Designing a minibinder against an NTF2 family protein

Target, a nuclear transport factor 2 (NTF2) family protein from Nocardioides: MGQQAEIERRVARLYAEYARAVDDGDLVALRAMVADDVVITRGGETFPGVEEFMAVYQGVVDAGVPCQHAVTGLLVDATPGGGLRVRAYFRALFFDATGTRLVVGRYDDDLVEVDGHLRFAHKRNLVERVVALPASSI

Starting binder, 81 residues: KSFIDIQQMFKDVMRTLAEKFGIDFDLSKIDFDPKFEKEFDFDPNNITIKDIVDLYEKVKKTGNKDDYKLLLYLIFYWFLT

Computed backbone of the complex, before any changes:
């Protein structure tokens, strides 16, 4: 019971740091959050390796569209191998020159512990919907 | 099929268009018309690498403005994470 609450607190912190690193374009921080053999799945495609993982987020930085991610509804389950399965909702606002896009999606991730630190082992990003916000809605 | 290869293709497309047509396309300045999403029948969860490659080759051959806008839109979706 106390162990589960501590694990959930550590997971929540990781996702807060992830969201800030993505929004700030802090690729150094992002690289520190991944296992050496990380895998990322997005858009129905799977990309193994740190280089592929970092390329996804380099793409976000290269797009240069200001954004803010919110990660909510974290569910943390132990896996038989001693890792963690984390399911979450995310929403991200992207503020482009013509208006704002609201991205709605889910994370379904595997975490491992490396030298006392939680790291992404498999990050599964699922964009479910992109909503264009009218200019008057702000 | 790697994400790096897809990104390089995107960069090559933007450079090629800038060079051949005098068009300066910067991802940070992409003008996304909200009506554009409604006009195209696509599912952001079902966009494949093949869809992007096929559209890129079509745009490269034809220079079709609407297909080009759609290509930019699909590429933008790859950065949503």
């Amino acid at each position: 019971m106390g162990q589960q609450a501590e694990i959930e607190r550590r997971v929540a912190r990781l996702y807060a740091e992830y969201a800030r690193a993505v929004d700030d374009g802090d690729l150094v921080a992002l690289r520190a959050m991944v296992a050496d053999d990380v895998v990322i799945t997005r858009g129905g495609e799977t990309f193994p390796g740190v280089e592929e993982f970092m390329a996804v987020y380099q793409g976000v930085v290269d797009a240069g569209v200001p954004c803010q991610h919110a990660v909510t509804g974290l569910l943390v389950d132990a896996t038989p191998g001693g890792g963690l399965r984390v399911r979450a909702y995310f929403r991200a606002l992207f503020f482009d020159a013509t208006g704002t896009r609201l991205v709605v999606g889910r994370y379904d991730d595997d975490l491992v512990e490396v030298d006392g630190h939680l790291r992404f082992a498999h990050k599964r990003n699922l964009v479910e919907r992109v909503v264009a916000l009218p200019a008057s809605s702000i | 099929k790697s994400f790096i290869d897809i990104q390089q293709m995107f960069k090559d497309v933007m450079r090629t268009l800038a060079e051949k047509f005098g068009i300066d396309f910067d991802l940070s300045k992409i003008d996304f018309d909200p009506k554009f999403e409604k006009e195209f029948d696509f599912d952001p969860n079902n966009i494949t690498i093949k869809d992007i490659v096929d559209l890129y080759e079509k745009v490269k051959k034809t220079g079709n403005k609407d297909d080009y806008k759609l290509l930019l839109y699909l590429i933008f979706y790859w950065f949503l994470t």

The target site includes a helix bearing Glu52, Ala55, Val56, Gly59 and Ala63, a strand and loop segment from Arg42 to Phe47, and strands carrying the nonpolar Phe94, Val103, Val127 and Val130. All structures and binding effects here are computed, not measured, and may be mistaken.

Each mutant is compared with the incumbent, the best design so far, and its substitutions carry forward only if it takes over. The first incumbent is the starting binder, which has no reliable placement on the target.

1. What happens with Ser2 to Ala and Leu27 to Val in the binder's loops, plus Phe79 to Val in helix 4? Prediction: Computed binding goes down. Neither design docks convincingly, so contacts cannot explain the difference.

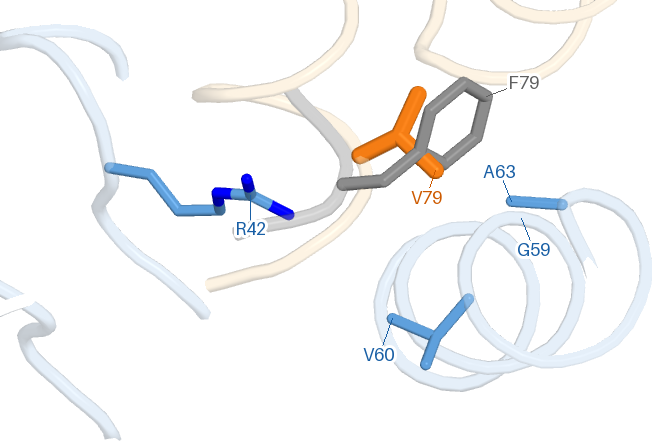
Phe79 to Val near target Arg42, Gly59, Val60 and Ala63, with the old side chain gray, the new one orange and target residues blue. Dashes in these pictures mark polar contacts in a single prediction; a bond that most other predictions lack is treated as absent in the text.

2. How do Leu80 to Trp and Thr81 to Leu in the binder's tail fare? Prediction: Expected affinity is about the same. The mutant does take up a defined position, with Trp80 against target Gly59 and Ala63 and hydrogen bonded to the Gly59 backbone, and Leu81 against target Val103. Even so, the starting binder stays.

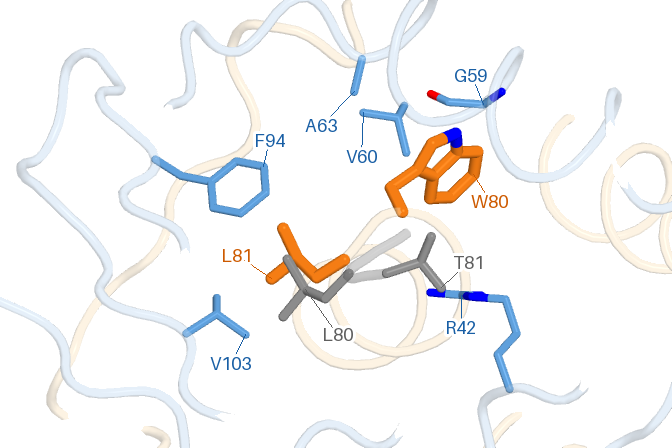
Leu80 to Trp and Thr81 to Leu near target Gly59, Ala63 and Val103, with the old binder overlaid on the new pose.

3. What about Gln7 to Leu in helix 1 and Ile49 to Ser in helix 3? Prediction: The pair is expected to enhance affinity greatly, and becomes the incumbent. The binder now has a clear placement: Leu7 rests on target Ala55 and Gln58, while Ser49 hydrogen bonds to target Glu45 through both backbone and side chain. Leucine suits a nonpolar patch, and a hydroxyl can partner a carboxylate as isoleucine cannot, so either may contribute.

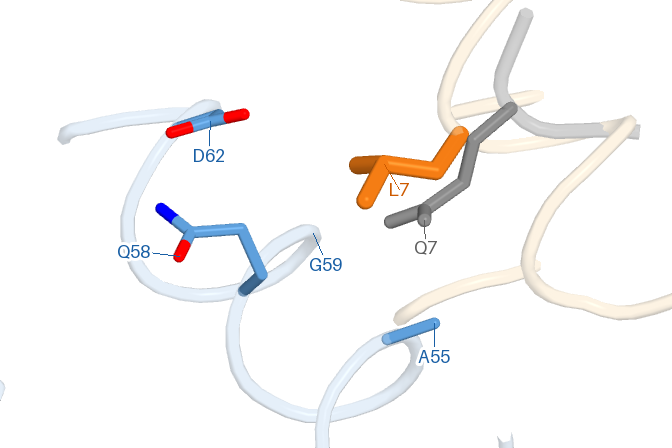
Gln7 to Leu beside target Ala55 and Gln58.

4. What follows from Ile30 to Thr in helix 2 and Leu80 to Asp in the tail? Prediction: They are predicted to impair binding. Leu80 nestles among target Phe94, Val103 and Val130, whereas Asp80 meets only Val127 and loses a backbone hydrogen bond to target Arg42. Position 30 only grazes the target either way, so putting a charge in place of hydrophobic packing is the likelier cause.

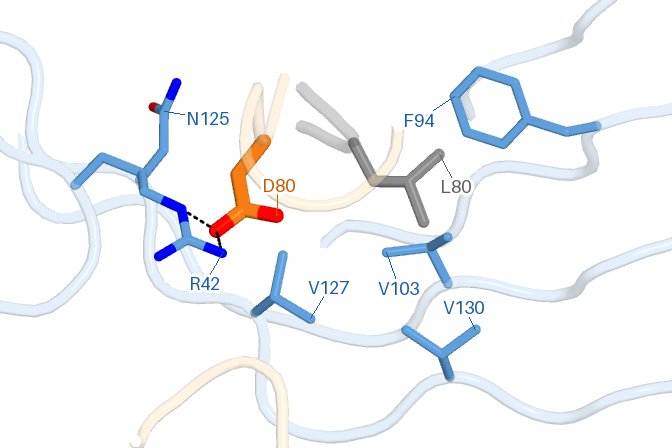
Leu80 to Asp with target Phe94, Val103, Val127 and Val130.

5. How does the binder respond to Ile4 to Lys, Phe32 to Ala and Tyr73 to Glu, in helices 1, 2 and 4? Prediction: Computed binding drops. Lys4 gains a salt bridge to target Glu51 but loses the backbone hydrogen bond to Glu52. Ala32 gives up the ring's packing on target Arg101 and Ala132, and Glu73 makes no lasting contact. The losses seem to outweigh the new charge pair.

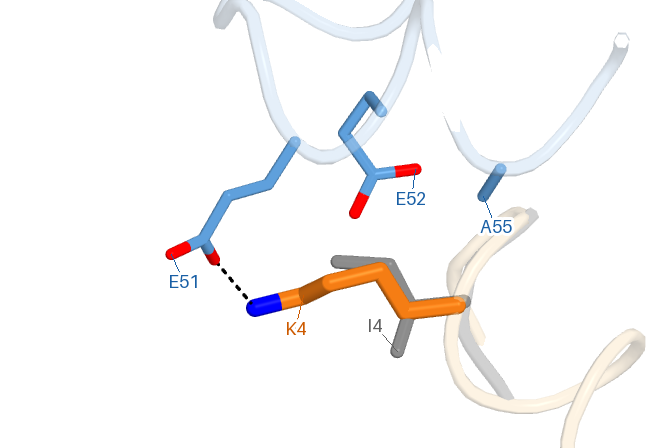
Ile4 to Lys beside target Glu51 and Glu52.

6. What do Phe32 to Val in helix 2 and the loop substitutions Pro44 to Val and Asn45 to Glu do? Prediction: Computed binding hardly moves, and the incumbent stays. Val44 lies against target Val130 as proline does. Val32 loses the ring's packing and Glu45 loses hydrogen bonds to the target backbone at Val127 and Glu128, which suggests these contacts are dispensable in this pose.

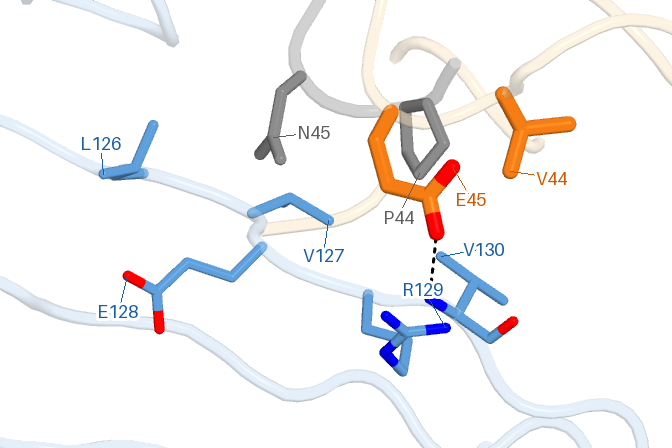
Asn45 to Glu and Pro44 to Val along target Leu126 to Val130.

7. What comes of Ile4 to His and Leu7 to Phe in helix 1, with Asn45 to Leu in a loop? Prediction: They are expected to reduce affinity sharply. The mutant can no longer be placed reliably. The rings may fit poorly where Ile4 and Leu7 meet the target helix, and leucine cannot make asparagine's side-chain hydrogen bonds, but the effects cannot be separated.

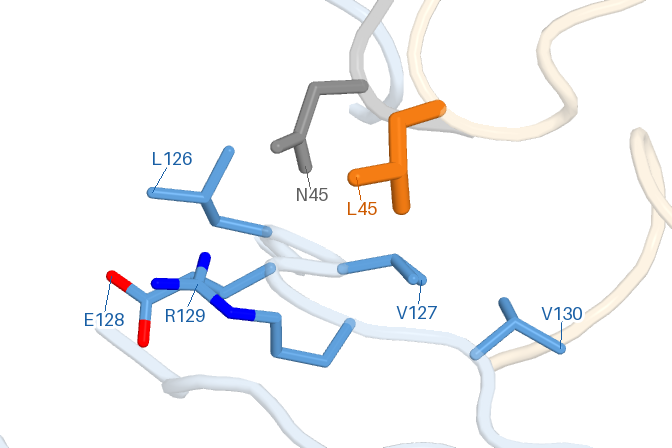
Asn45 to Leu near target Val127, Glu128 and Arg129.

8. What does Asp33 to Leu in helix 2 do alone? Prediction: It is predicted to improve binding, and is carried forward. Asp33 has no stable partner, while Leu33 lies against target Arg101, a contact that binder Phe32 gives up. Arginine's long hydrocarbon stem offers a nonpolar surface, which may explain why leucine serves better here than an opposite charge.

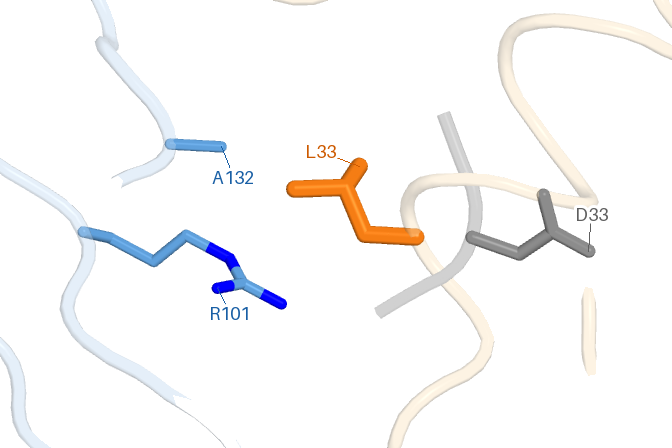
Asp33 to Leu with target Arg101 and Ala132.

9. How do Ser2 to Val and Asn45 to Asp in loops combine with Leu7 to His in helix 1? Prediction: Computed binding goes down steeply. His7 gains a hydrogen bond to target Asp62 but leaves Ala55. Asp45 loses the hydrogen bond to the target's Val130 backbone and only skims that strand. Val2 still touches target Phe47, but binder Phe3 parts from target Ile40 and Glu45. Several losses probably add up.

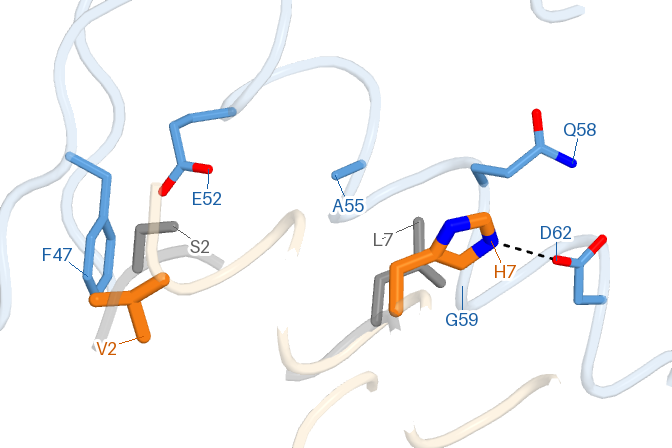
Leu7 to His and Ser2 to Val with target Phe47, Glu52, Ala55 and Asp62.

10. What about Ile4 to Val, Ile30 to Ala and Trp78 to Phe, in helices 1, 2 and 4? Prediction: This mutant is expected to enhance affinity, and takes over. The smaller residues keep much the same contacts: Val4 still meets target Glu51 and Glu52, Ala30 remains marginal, and Phe78 keeps its backbone hydrogen bond to target Arg42, though not the packing. The benefit may be indirect, since binder Ile47 now hydrogen bonds to Arg42 and binder Thr81 reaches target Val56.

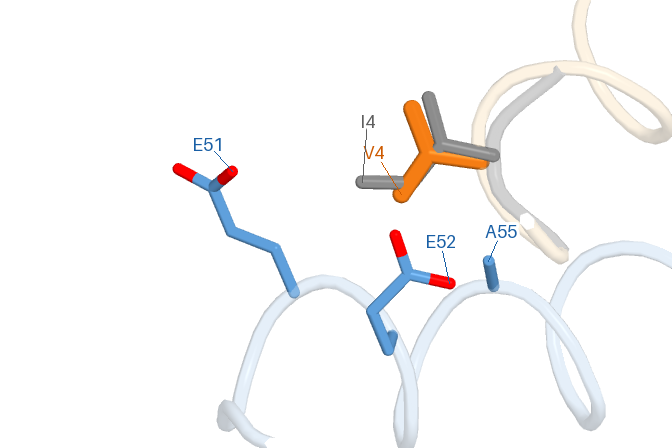
Ile4 to Val beside target Glu51, Glu52 and Ala55.

11. What results from Lys1 to Asn at the N terminus, Ser49 to Asp in helix 3 and Phe79 to Glu in helix 4? Prediction: They are predicted to impair binding severely. No dependable pose remains. Plausibly, Asp49 repels target Glu45, the serine's partner, and Glu79 brings charge to where the ring covers target Val56 and Gly59.

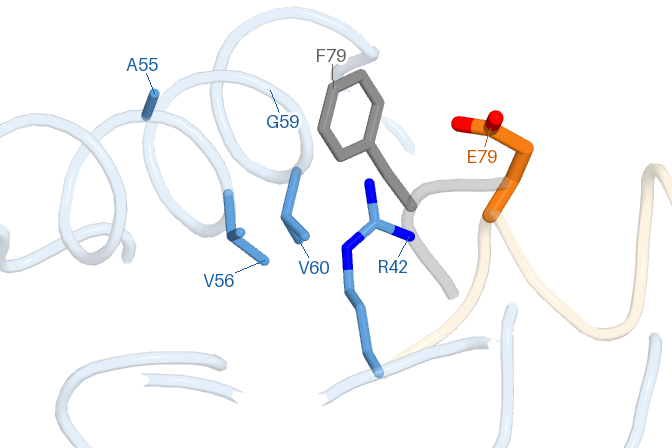
Phe79 to Glu near target Arg42, Val56 and Gly59.

12. How do Phe79 to Met, Leu80 to Ala and Thr81 to Pro affect the C-terminal end? Prediction: Computed binding falls a long way. Met79 merely brushes the target helix, and Ala80 keeps target Phe94 but loses Val103 and Val130. Pro81 lacks the hydroxyl that bonds to target Asn125, although its backbone finds His69. Together they probably fill this part of the site less well.

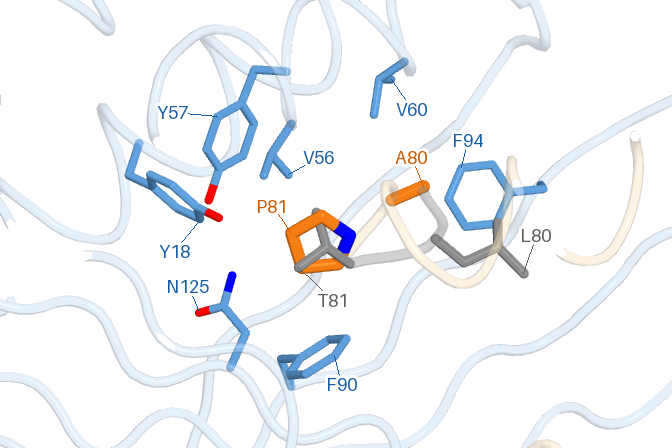
Thr81 to Pro and Leu80 to Ala among target Val56, Tyr57, Phe94 and Asn125.

13. What does the loop substitution Asn45 to Glu do by itself? Prediction: Expected affinity is essentially unchanged, so the incumbent stays. Glu45 remains against target Glu128 but loses Arg129 and the hydrogen bond to the Val130 backbone. That bond appears to matter little in this pose.

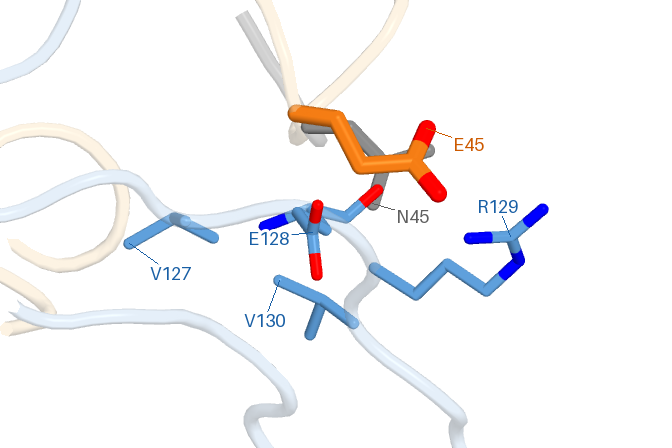
Asn45 to Glu along target Val127 to Val130.

14. What happens with Lys29 to Ala in helix 2, plus Tyr77 to Val and Phe78 to Val in helix 4? Prediction: Computed binding goes up, giving a new incumbent. Local contacts do not explain it: both valines lose backbone hydrogen bonds to target Arg42, the tyrosine's bond to target Arg101 disappears, and Ala29 has no steady partner. However, the binder shifts, bringing its Phe3, Met14 and Phe25 onto target Ala55, Asp62 and Ala63, respectively. Smaller side chains may permit this new seating.

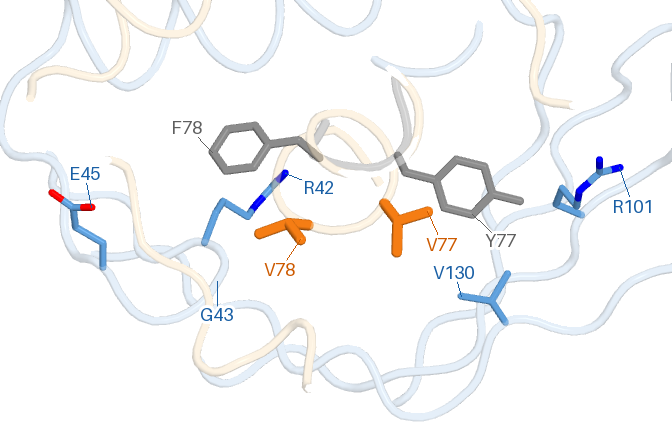
Tyr77 to Val and Phe78 to Val with target Arg42, Gly43, Arg101 and Val130.

15. How do Asn45 to Glu in the loop and Thr81 to Pro in the tail fare now? Prediction: They are expected to reduce affinity. In the shifted pose, Asn45 hydrogen bonds to the backbones of target Gly44 and Val127, whereas Glu45 is disengaged. Pro81 keeps target Phe94 but loses Val103 and the bond to His69. Position 45 may matter more since the shift, though proline could also account for the decline.

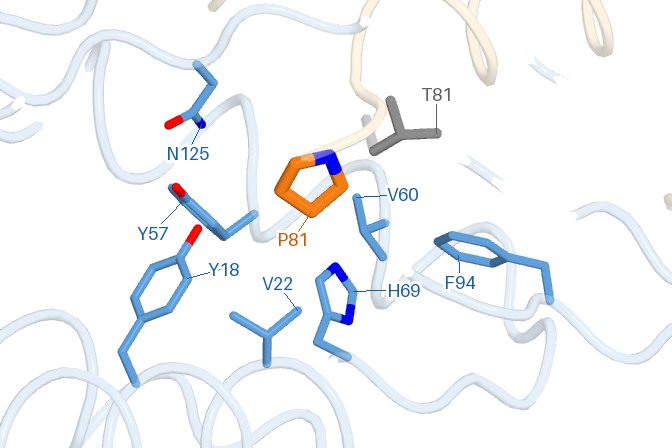
Thr81 to Pro among target Tyr57, His69, Phe94 and Asn125.

16. What follows from Phe3 to Leu in helix 1, Lys38 to Glu in helix 2 and Asn45 to Glu in the loop? Prediction: The set is predicted to impair binding. Leu3 stays with target Phe47 and Glu52 but lacks the ring's contact with Ala55 and Val56. Glu45 again loses its partners, and binder Ile47 loses its backbone bond to target Gly44. Position 38 is off the interface, making the other two likelier causes.

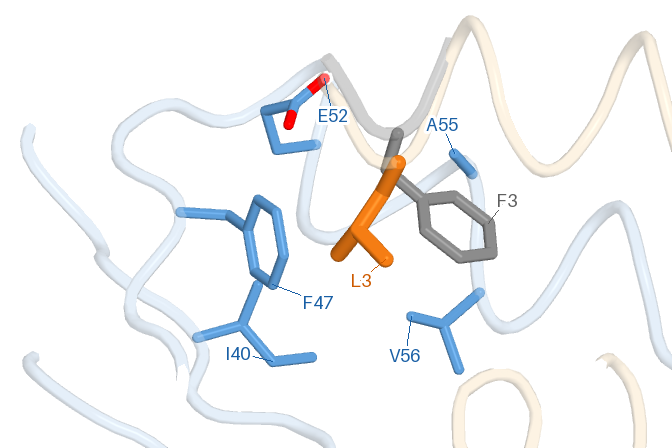
Phe3 to Leu with target Phe47, Ala55 and Val56.

17. And Phe3 to Leu with Met14 to Gln in helix 1 and Asp31 to Glu in helix 2? Prediction: Computed binding declines. Leu3 again misses target Ala55 and Val56, Gln14 trades packing on target Asp62 for a bond to its backbone, and position 31 stays out of contact. The recurrence suggests that Phe3 matters, though no mutant isolates it.

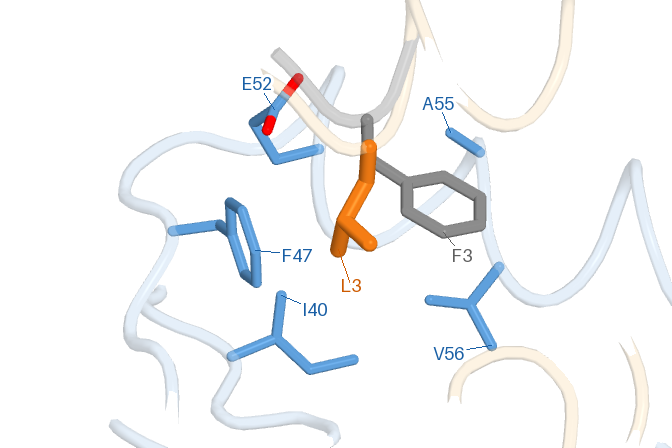
Phe3 to Leu near target Ile40, Phe47, Glu52 and Val56.

18. What does Phe76 to Met in helix 4 do alone? Prediction: It is expected to reduce affinity. Phe76 spans target Ala63, Val65 and Phe94, while Met76 makes only glancing contact with Ala63 and Arg101. A flexible hydrophobic chain apparently cannot replace the broad, rigid ring.

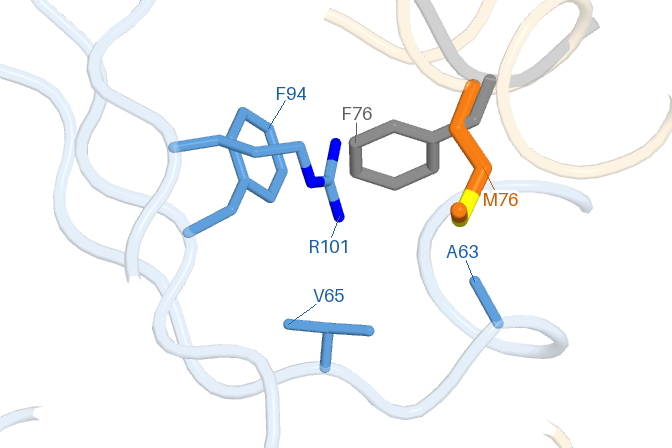
Phe76 to Met among target Ala63, Val65, Phe94 and Arg101.

The best design overall is mutant 14: KSFVDILQMFKDVMRTLAEKFGIDFDLSAADFLPKFEKEFDFDPNNITSKDIVDLYEKVKKTGNKDDYKLLLYLIFVVFLT

It carries Ile4 to Val, Gln7 to Leu, Lys29 to Ala, Ile30 to Ala, Asp33 to Leu, Ile49 to Ser, Tyr77 to Val and Trp78 to Val (by way of Phe). Its interface is modelled with confidence, and it is predicted to bind far better than the start.

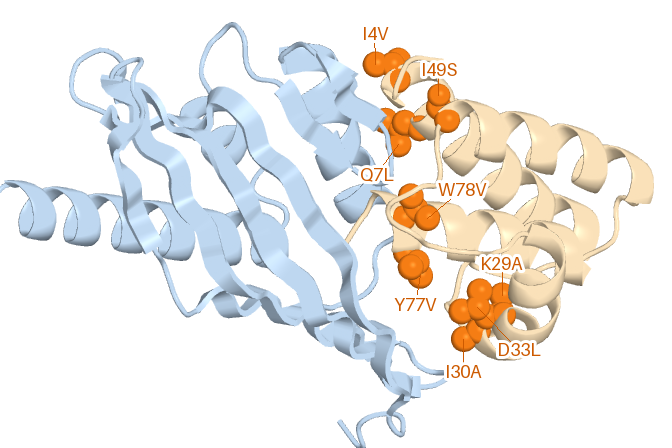
The final complex, with the target pale blue, the binder pale orange and side chains that differ from the start as orange spheres.

What does this target want from a binder? The predictions favor nonpolar cover for its helix and the neighboring Val65 and Phe94, supplied by binder Phe3, Leu7, Phe76, Phe79 and Leu80. Single substitutions support Phe over Met at binder position 76 and, before the pose shifts, Leu over Asp at 33. The other preferences are inferred from grouped changes.

The predictions also favor neutral hydrogen-bonding residues: binder Ser49 beside target Glu45, Thr81 in the tail and, in the final pose, Asn45 between target Gly44 and Val127. Smaller side chains suit binder positions 4, 30, 77 and 78. Changes to avoid, each seen only alongside others, are acids at 49, 79 or 80, rings at 7, proline at 81, and trimming Phe3, Phe79 or Leu80.